User: A proline sits where a loop meets a helix on my target, an SRPBCC family protein. How does my 94-residue minibinder meet that surface?

Target: MVEARSDVILPVSPEAAFAAVSDLDHADWLPAVRGVRHIGGPSGGVGARYEVEAGFVGRHLRGVLVCRELSPPRRLVMVLEEGLDLTITVDVAAAGGGCSVEIAARYSVGSGPLAGAVERASQGAARRETARACEQLAGRFGRKVNQQRPA

Starting binder: SKALQRRLLRAVEAGERLWAAEADAYGAAVGDEALHDAYLERQEATTKEHLVMAARLIFADDPDEEDNERYLQGLLARMTRFVARLRRRFRRNH

Folding the sequences together gives this model.
Amino acid sequence: MVEARSDVILPVSPEAAFAAVSDLDHADWLPAVRGVRHIGGPSGGVGARYEVEAGFVGRHLRGVLVCRELSPPRRLVMVLEEGLDLTITVDVAAAGGGCSVEIAARYSVGSGPLAGAVERASQGAARRETARACEQLAGRFGRKVNQQRPA
Amino acid sequence: SKALQRRLLRAVEAGERLWAAEADAYGAAVGDEALHDAYLERQEATTKEHLVMAARLIFADDPDEEDNERYLQGLLARMTRFVARLRRRFRRNH
Repeated sequence: MVEARSDVILPVSPEAAFAAVSDLDHADWLPAVRGVRHIGGPSGGVGARYEVEAGFVGRHLRGVLVCRELSPPRRLVMVLEEGLDLTITVDVAAAGGGCSVEIAARYSVGSGPLAGAVERASQGAARRETARACEQLAGRFGRKVNQQRPA
Repeated sequence: SKALQRRLLRAVEAGERLWAAEADAYGAAVGDEALHDAYLERQEATTKEHLVMAARLIFADDPDEEDNERYLQGLLARMTRFVARLRRRFRRNH
């Protein structure tokens, strides 16, 4: 079991940030994902299923993310339907005059003598992907400004 | 790179120690050559798959692709020999 997380402060309300992250038809803030397409279930609701294409270790992978929890404006949970035991969690909270967004990924590759080695080897990539998601989300709301640097 | 290859080797060595202990415990519990062989076959397949995955993750940005691939093939062959050793150990004890 591996968990990676990153957070970012955004200059928008929790409601605005959550609306953006929960709109998975336009999830260009997910850097590992090359494409997203709604294929079933209520769009923007629990049970929504999205076909995703992602780059991972030089491979194109196709999978289905399912919305497991949607609690506006606070929390979104997506799970990978098949393959890896992967859960992506987004938590949004008020912070100063804007919000804090935390993105976490939690996964397991199963059992076996080298399962832990696989998970440990993937830790850096998982941390990088959650950090990139936070950065791209910040870019979406700071488009053409991008001056969060002083912090 | 040699540092990344050593990192993968350390993971393999740790995995072999865990596997030897698990295989001995399983063999003692079942005491049956066919069941032990089937266990080792399943474990070998899964473990080799994980070795390839770990290697791809560890070597992802390393430009020494050919050298790293030869190293990985060597570790896969090492794993085949390791499994054969576990099988022989069970047969000696039963």

Reply: The structures here are computed, not measured, so every effect on binding is a prediction. The proline is target Pro113, and Trp19 on the binder's first helix rests against it. From the binder's second helix, Thr47, His50 and Leu51 gather around target Leu114, while His50, Met53 and Ala54 cover target Val118. Binder Leu57 lies against target Phe56, Val57, Ala121 and Ser122.

User: Is binding impaired by R7G/R56G?

Reply: Yes, it is predicted to be impaired. Binder Arg7 only grazes the target, while Arg56 leans on target Val57 near the like-charged Arg59. Glycine removes that possible repulsion but also the packing. The binder shifts, and its His50 and Leu51 lose target Leu114. Glycine's flexibility may also weaken both helices.

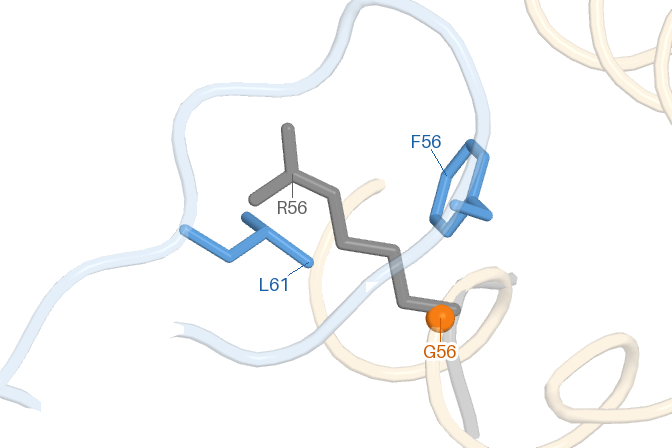
R56G near target Phe56 and Leu61, with the old binder laid onto the new pose, the old side chain gray, the new one orange and target residues blue. Each close-up shows one of several predicted models, with close polar atoms joined by dashes; the text counts only contacts that most of the models share.

User: Does A11V/G15W render the binder less effective at binding the target?

Reply: Yes, far less effective in the prediction. Binder Ala11 and Gly15 skim the target around Leu114, and the mutant has no reliable placement. Larger side chains may not fit there, though neither substitution can be blamed alone.

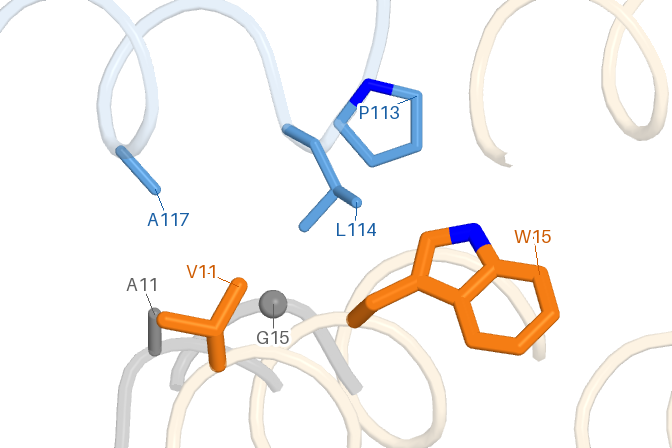
A11V/G15W beside target Pro113, Leu114 and Ala117.

User: Does L51N/R56I help or hurt?

Reply: It hurts predicted binding badly. Binder Leu51 and Arg56 originally touch target Leu114 and Val57, respectively, but the mutant's position is too uncertain to assign contacts. Polar asparagine is plausibly a poor partner for the target's oily leucine.

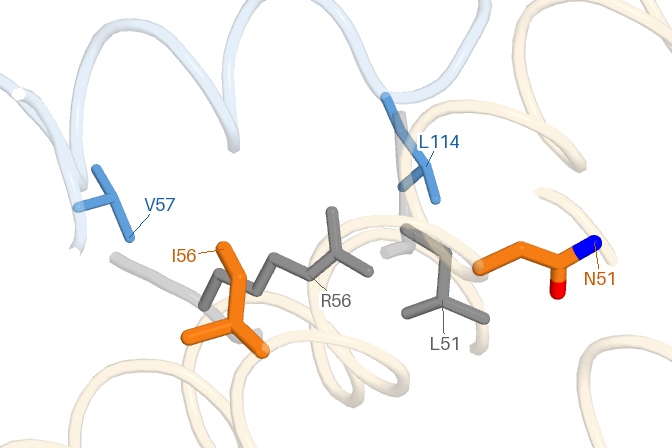
L51N/R56I laid onto the earlier pose, with target Val57 and Leu114.

User: Choose one label for L51Y/L57A: beneficial, detrimental, or neutral.

Reply: Detrimental, and strongly so in the model, which finds no convincing arrangement. Tyrosine may crowd target Leu114, while alanine is probably too short to replace binder Leu57 between target Val57 and Ala121.

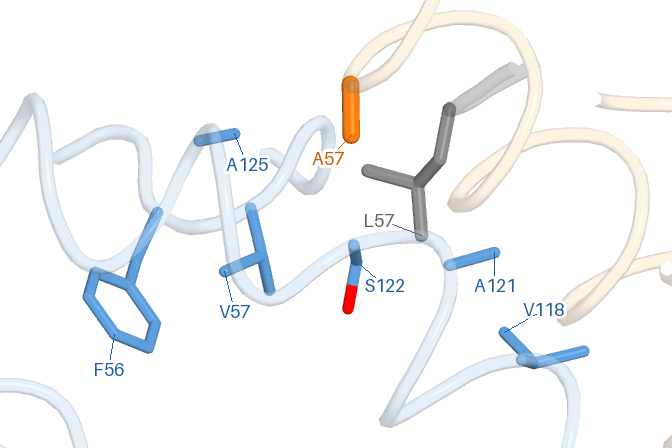
L57A among target Phe56, Val57, Ala121 and Ser122.

User: In the computational model, does R7I/W19Y/L57V tighten or loosen the complex?

Reply: It loosens the modelled complex. Binder Tyr19 still meets target Pro113, and Ile7 makes no lasting contact. Valine at binder position 57 keeps target Val57 and Ser122 but loses Phe56 and Ala121, so its shorter reach may contribute.

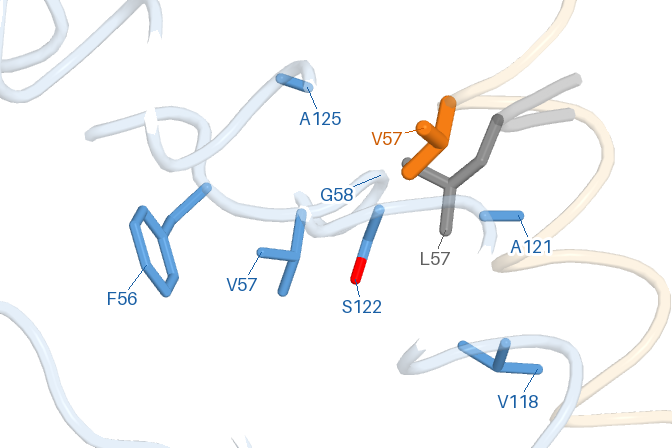
L57V with target Phe56, Val57, Ala121 and Ser122.

User: Is A11V/Q43W/A54D a neutral change as far as binding goes?

Reply: No, it is predicted to be very detrimental, leaving no trustworthy pose. Binder Ala54 sits against target Val118, where burying aspartate's charge would probably be costly. Added bulk at binder positions 11 and 43, previously in faint contact, could also matter.

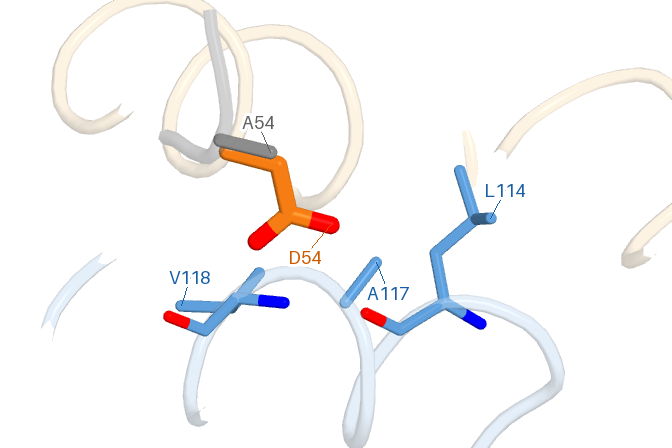
A54D laid onto the earlier pose, near target Leu114, Ala117 and Val118.

User: Is binding impaired by G15A/H50K/P63D?

Reply: Yes, predicted binding is impaired, so the starting design remains the current lead. Binder Ala15 settles against target Pro113 and Leu114, Lys50 keeps histidine's partners and adds target Val109, and loop position 63 stays out of the interface. These contacts don't explain the decline.

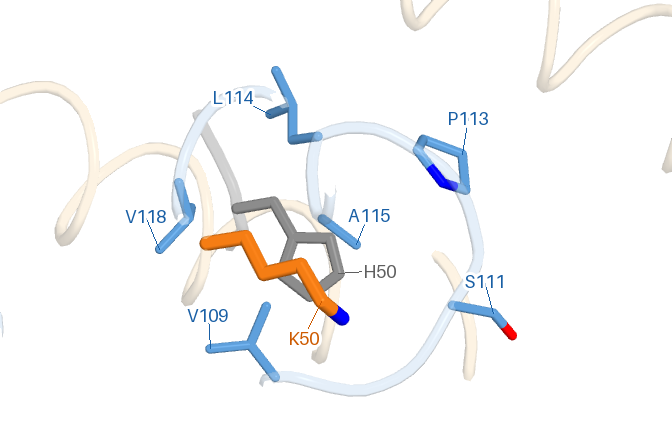
H50K with target Val109, Leu114, Ala115 and Val118.

User: Does L18R/W19M/Q43F make the binder less effective?

Reply: No, it is predicted to be more effective, and this mutant becomes the current lead. Where binder Leu18 only brushes target Pro113, Arg18 lies against it and hydrogen-bonds to its backbone. Binder Met19 retains the proline contact, and Phe43 makes a fuller one than glutamine. Proline offers a nonpolar ring and a carbonyl oxygen, which may suit this combination, but no single substitution can take the credit.

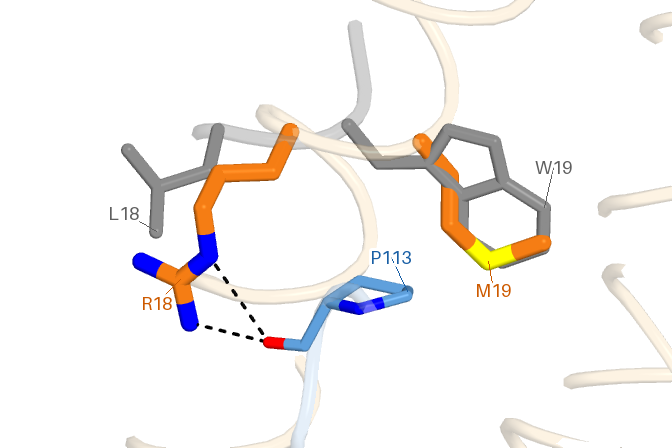
L18R/W19M around target Pro113.

User: On that new lead, does A54L/Y71H help or hurt?

Reply: It helps predicted binding, and both substitutions carry forward. Binder Leu54 keeps alanine's contact with target Val118 and extends to Ala117, although binder Ile58 loses target Ala121. Fuller nonpolar coverage of the target helix is a likely reason. Binder position 71 has no lasting target contact either way, but an indirect effect remains possible.

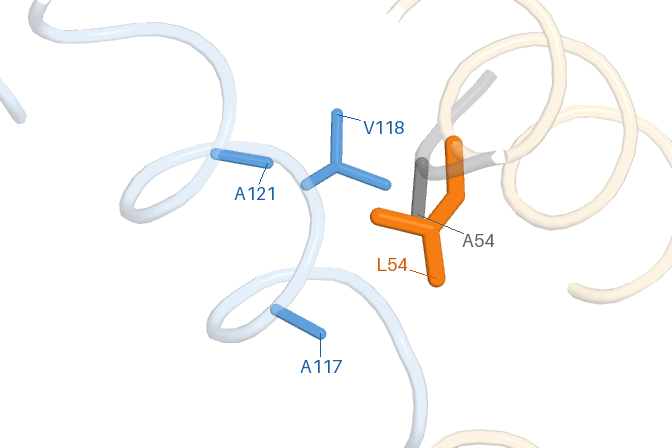
A54L against target Ala117, Val118 and Ala121.

User: Which label fits A11V/R56L: beneficial, detrimental, or neutral?

Reply: Detrimental, according to the prediction. Binder Val11 remains marginal. Binder Leu56 trades arginine's contact in the current lead, target Gly58, for Val57 and Arg59, while binder Met53 loses that same Arg59. The new contacts may come at a neighbor's expense.

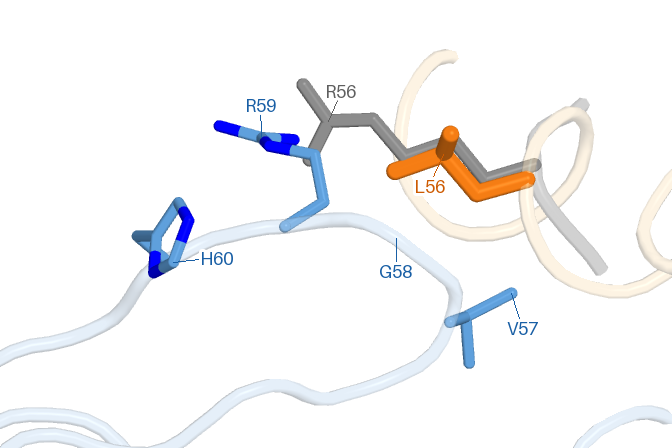
R56L beside target Val57, Gly58 and Arg59.

User: Does F43V/M53W tighten or loosen the modelled complex?

Reply: It tightens the modelled complex and becomes the current lead. Binder Trp53 keeps methionine's contacts with target Arg59, Val109 and Val118, reaches Leu84, and hydrogen-bonds to the backbone of target Val57. A broad ring with an NH donor seems well suited to this spot. Binder Val43 still touches target Pro113, and its share of the gain is unresolved.

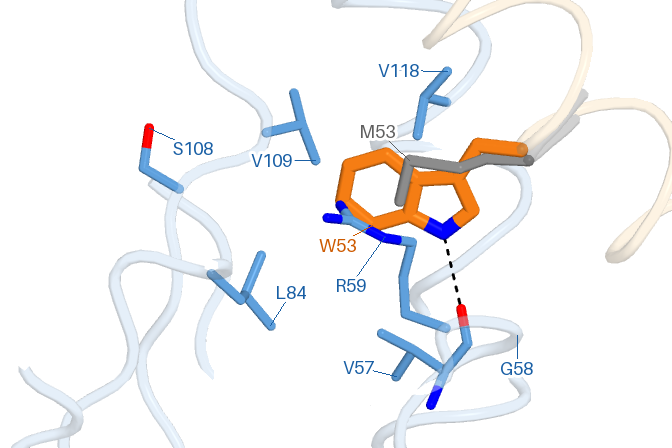
M53W among target Val57, Arg59, Leu84, Val109 and Val118.

User: Is H50Q/W53Y neutral for binding?

Reply: No, it is predicted to be highly detrimental. In the current lead, binder His50 hydrogen-bonds to the backbone of target Val109. Glutamine bonds instead to the target backbone at Ser111, Leu114 and Ala115, and loses Val118. Binder Tyr53 gives up target Leu84, Val109 and the bond to Val57. The new hydrogen bonds apparently cannot make up for those losses.

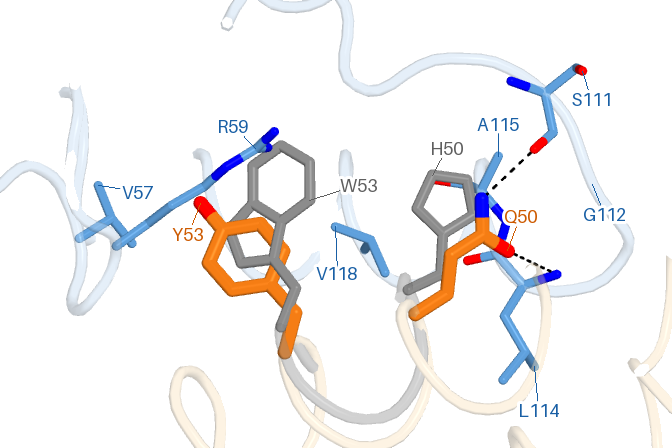
H50Q/W53Y with target Val57, Arg59, Ser111, Leu114 and Val118.

User: Is binding impaired by H50L/L54W?

Reply: Yes, severely impaired in the model. Binder Leu50 preserves the nonpolar contacts, but its side chain cannot hydrogen-bond to target Val109. Binder Trp54 reaches target Ala121 as binder Leu57 loses it. The missing bond, crowding by tryptophan, or both could be responsible.

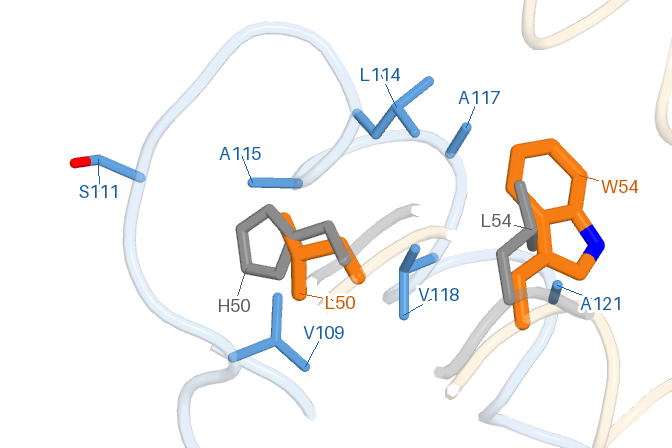
H50L/L54W near target Val109, Ala117, Val118 and Ala121.

User: Does G15D/M19F/L51I render the binder less effective?

Reply: Yes, it is expected to bind less effectively. Binder Phe19 and Ile51 keep their predecessors' partners, but Asp15 presses against target Pro113 and Leu114, and binder Thr47 loses that leucine. A charge there may be unwelcome. Since the Ala15 mutant also fares worse, space could be an issue too.

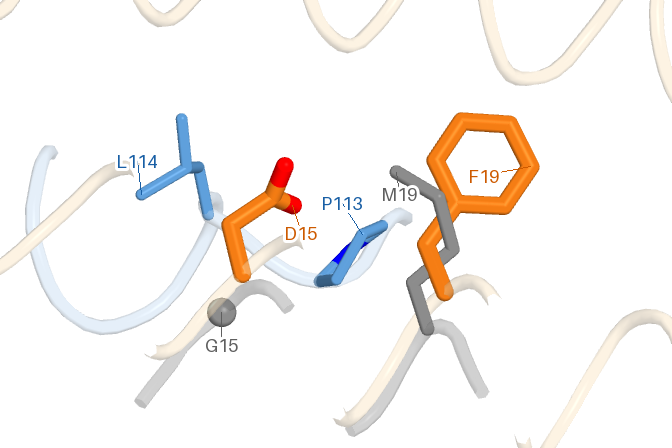
G15D/M19F beside target Pro113 and Leu114.

User: Does V12I/R18I help or hurt?

Reply: Neither; predicted binding is about the same, and the current lead stays. Binder Ile18 touches target Pro113 without arginine's hydrogen bond. Binder Ile12 closes on target Leu114 while binder Leu51 loses it. Gains and losses may cancel, or that hydrogen bond may matter little.

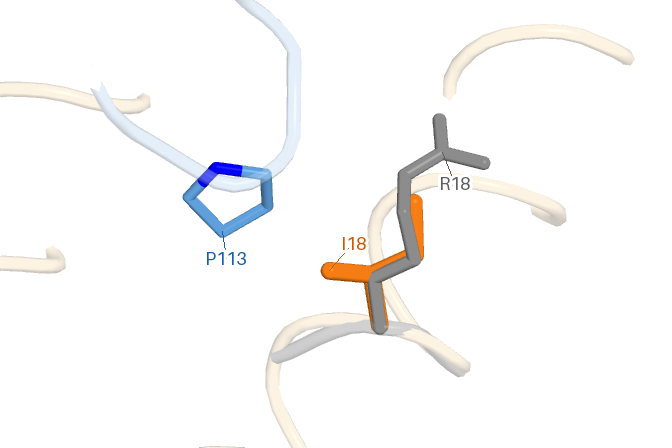
R18I next to target Pro113.

User: Choose a label for R7N/L57Y: beneficial, detrimental, or neutral.

Reply: Detrimental, by a large predicted margin. Binder Tyr57 keeps leucine's partners, adds target Ala125, and hydrogen-bonds to the target backbone at Val57 and Gly58. Binder Asn7 loses a faint contact, and Arg18 no longer rests against target Pro113. The contacts don't readily explain so large a drop.

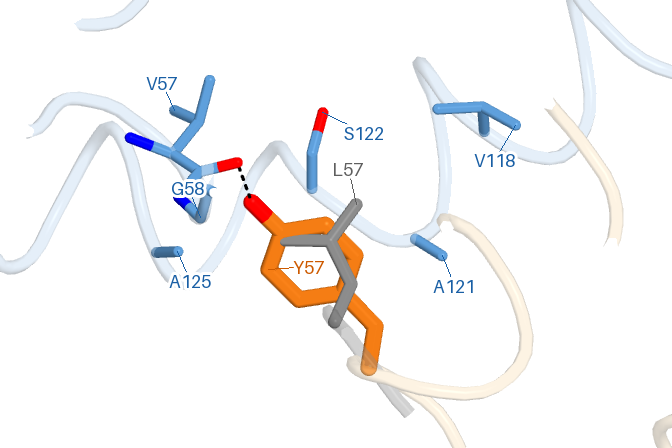
L57Y among target Val57, Gly58, Ala121, Ser122 and Ala125.

User: In the model, does R18I/W53M tighten or loosen the complex?

Reply: It loosens the modelled complex. Binder Met53 retains target Arg59 and Val118 but loses Leu84, Val109 and the bond to Val57. Binder Ile18 again lacks the bond to target Pro113. Because R18I also appears in a roughly neutral mutant, losing tryptophan is the likelier cause.

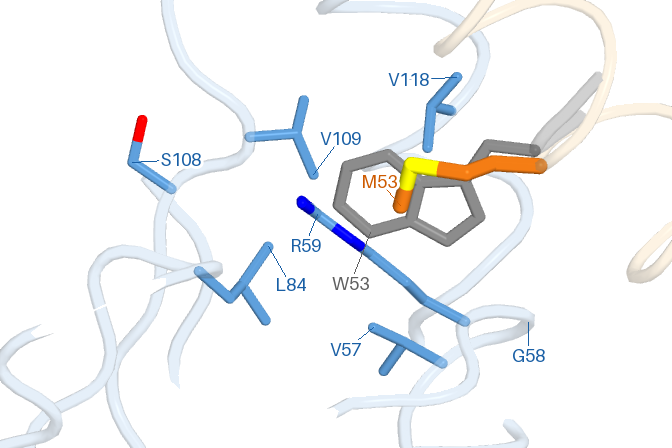
W53M with target Val57, Arg59, Leu84, Val109 and Val118.

User: Which design is best overall?

Reply: The one carrying L18R/W19M/Q43V/M53W/A54L/Y71H. It is predicted to bind far better than the start, with a confidently modelled interface.

Final binder: SKALQRRLLRAVEAGERRMAAEADAYGAAVGDEALHDAYLERVEATTKEHLVWLARLIFADDPDEEDNERHLQGLLARMTRFVARLRRRFRRNH

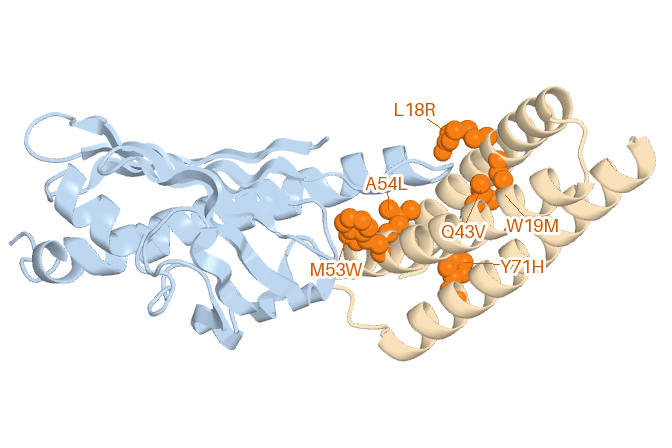
The whole final complex, with the target pale blue, the binder pale orange and side chains that differ from the start as orange spheres.

User: What does this target want from a binder?

Reply: The predictions favor close nonpolar coverage from target Pro113 to Ala121, with selected hydrogen bonds to loop backbone. The binder's second helix carries most of the interface. His50 and Trp53 each offer a ring that touches target Val118 and bonds to the backbone, at target Val109 and Val57 respectively. Leucine suits binder position 54, over target Ala117 and Val118, and position 57, between the target's loop and helix. Binder Thr47 and Leu51 cover target Leu114, while binder Arg18, Met19 and Val43 surround target Pro113, where side-chain identity seems more flexible.

The predictions disfavor mutants that enlarge binder Ala11 or Gly15, put asparagine at 51 or aspartate at 54, shrink or enlarge Leu57, or replace His50, Trp53 or Arg56. These substitutions all come in combinations, so each preference is an inference. Extra contacts alone are a poor guide: check whether a new side chain displaces those its neighbors already make.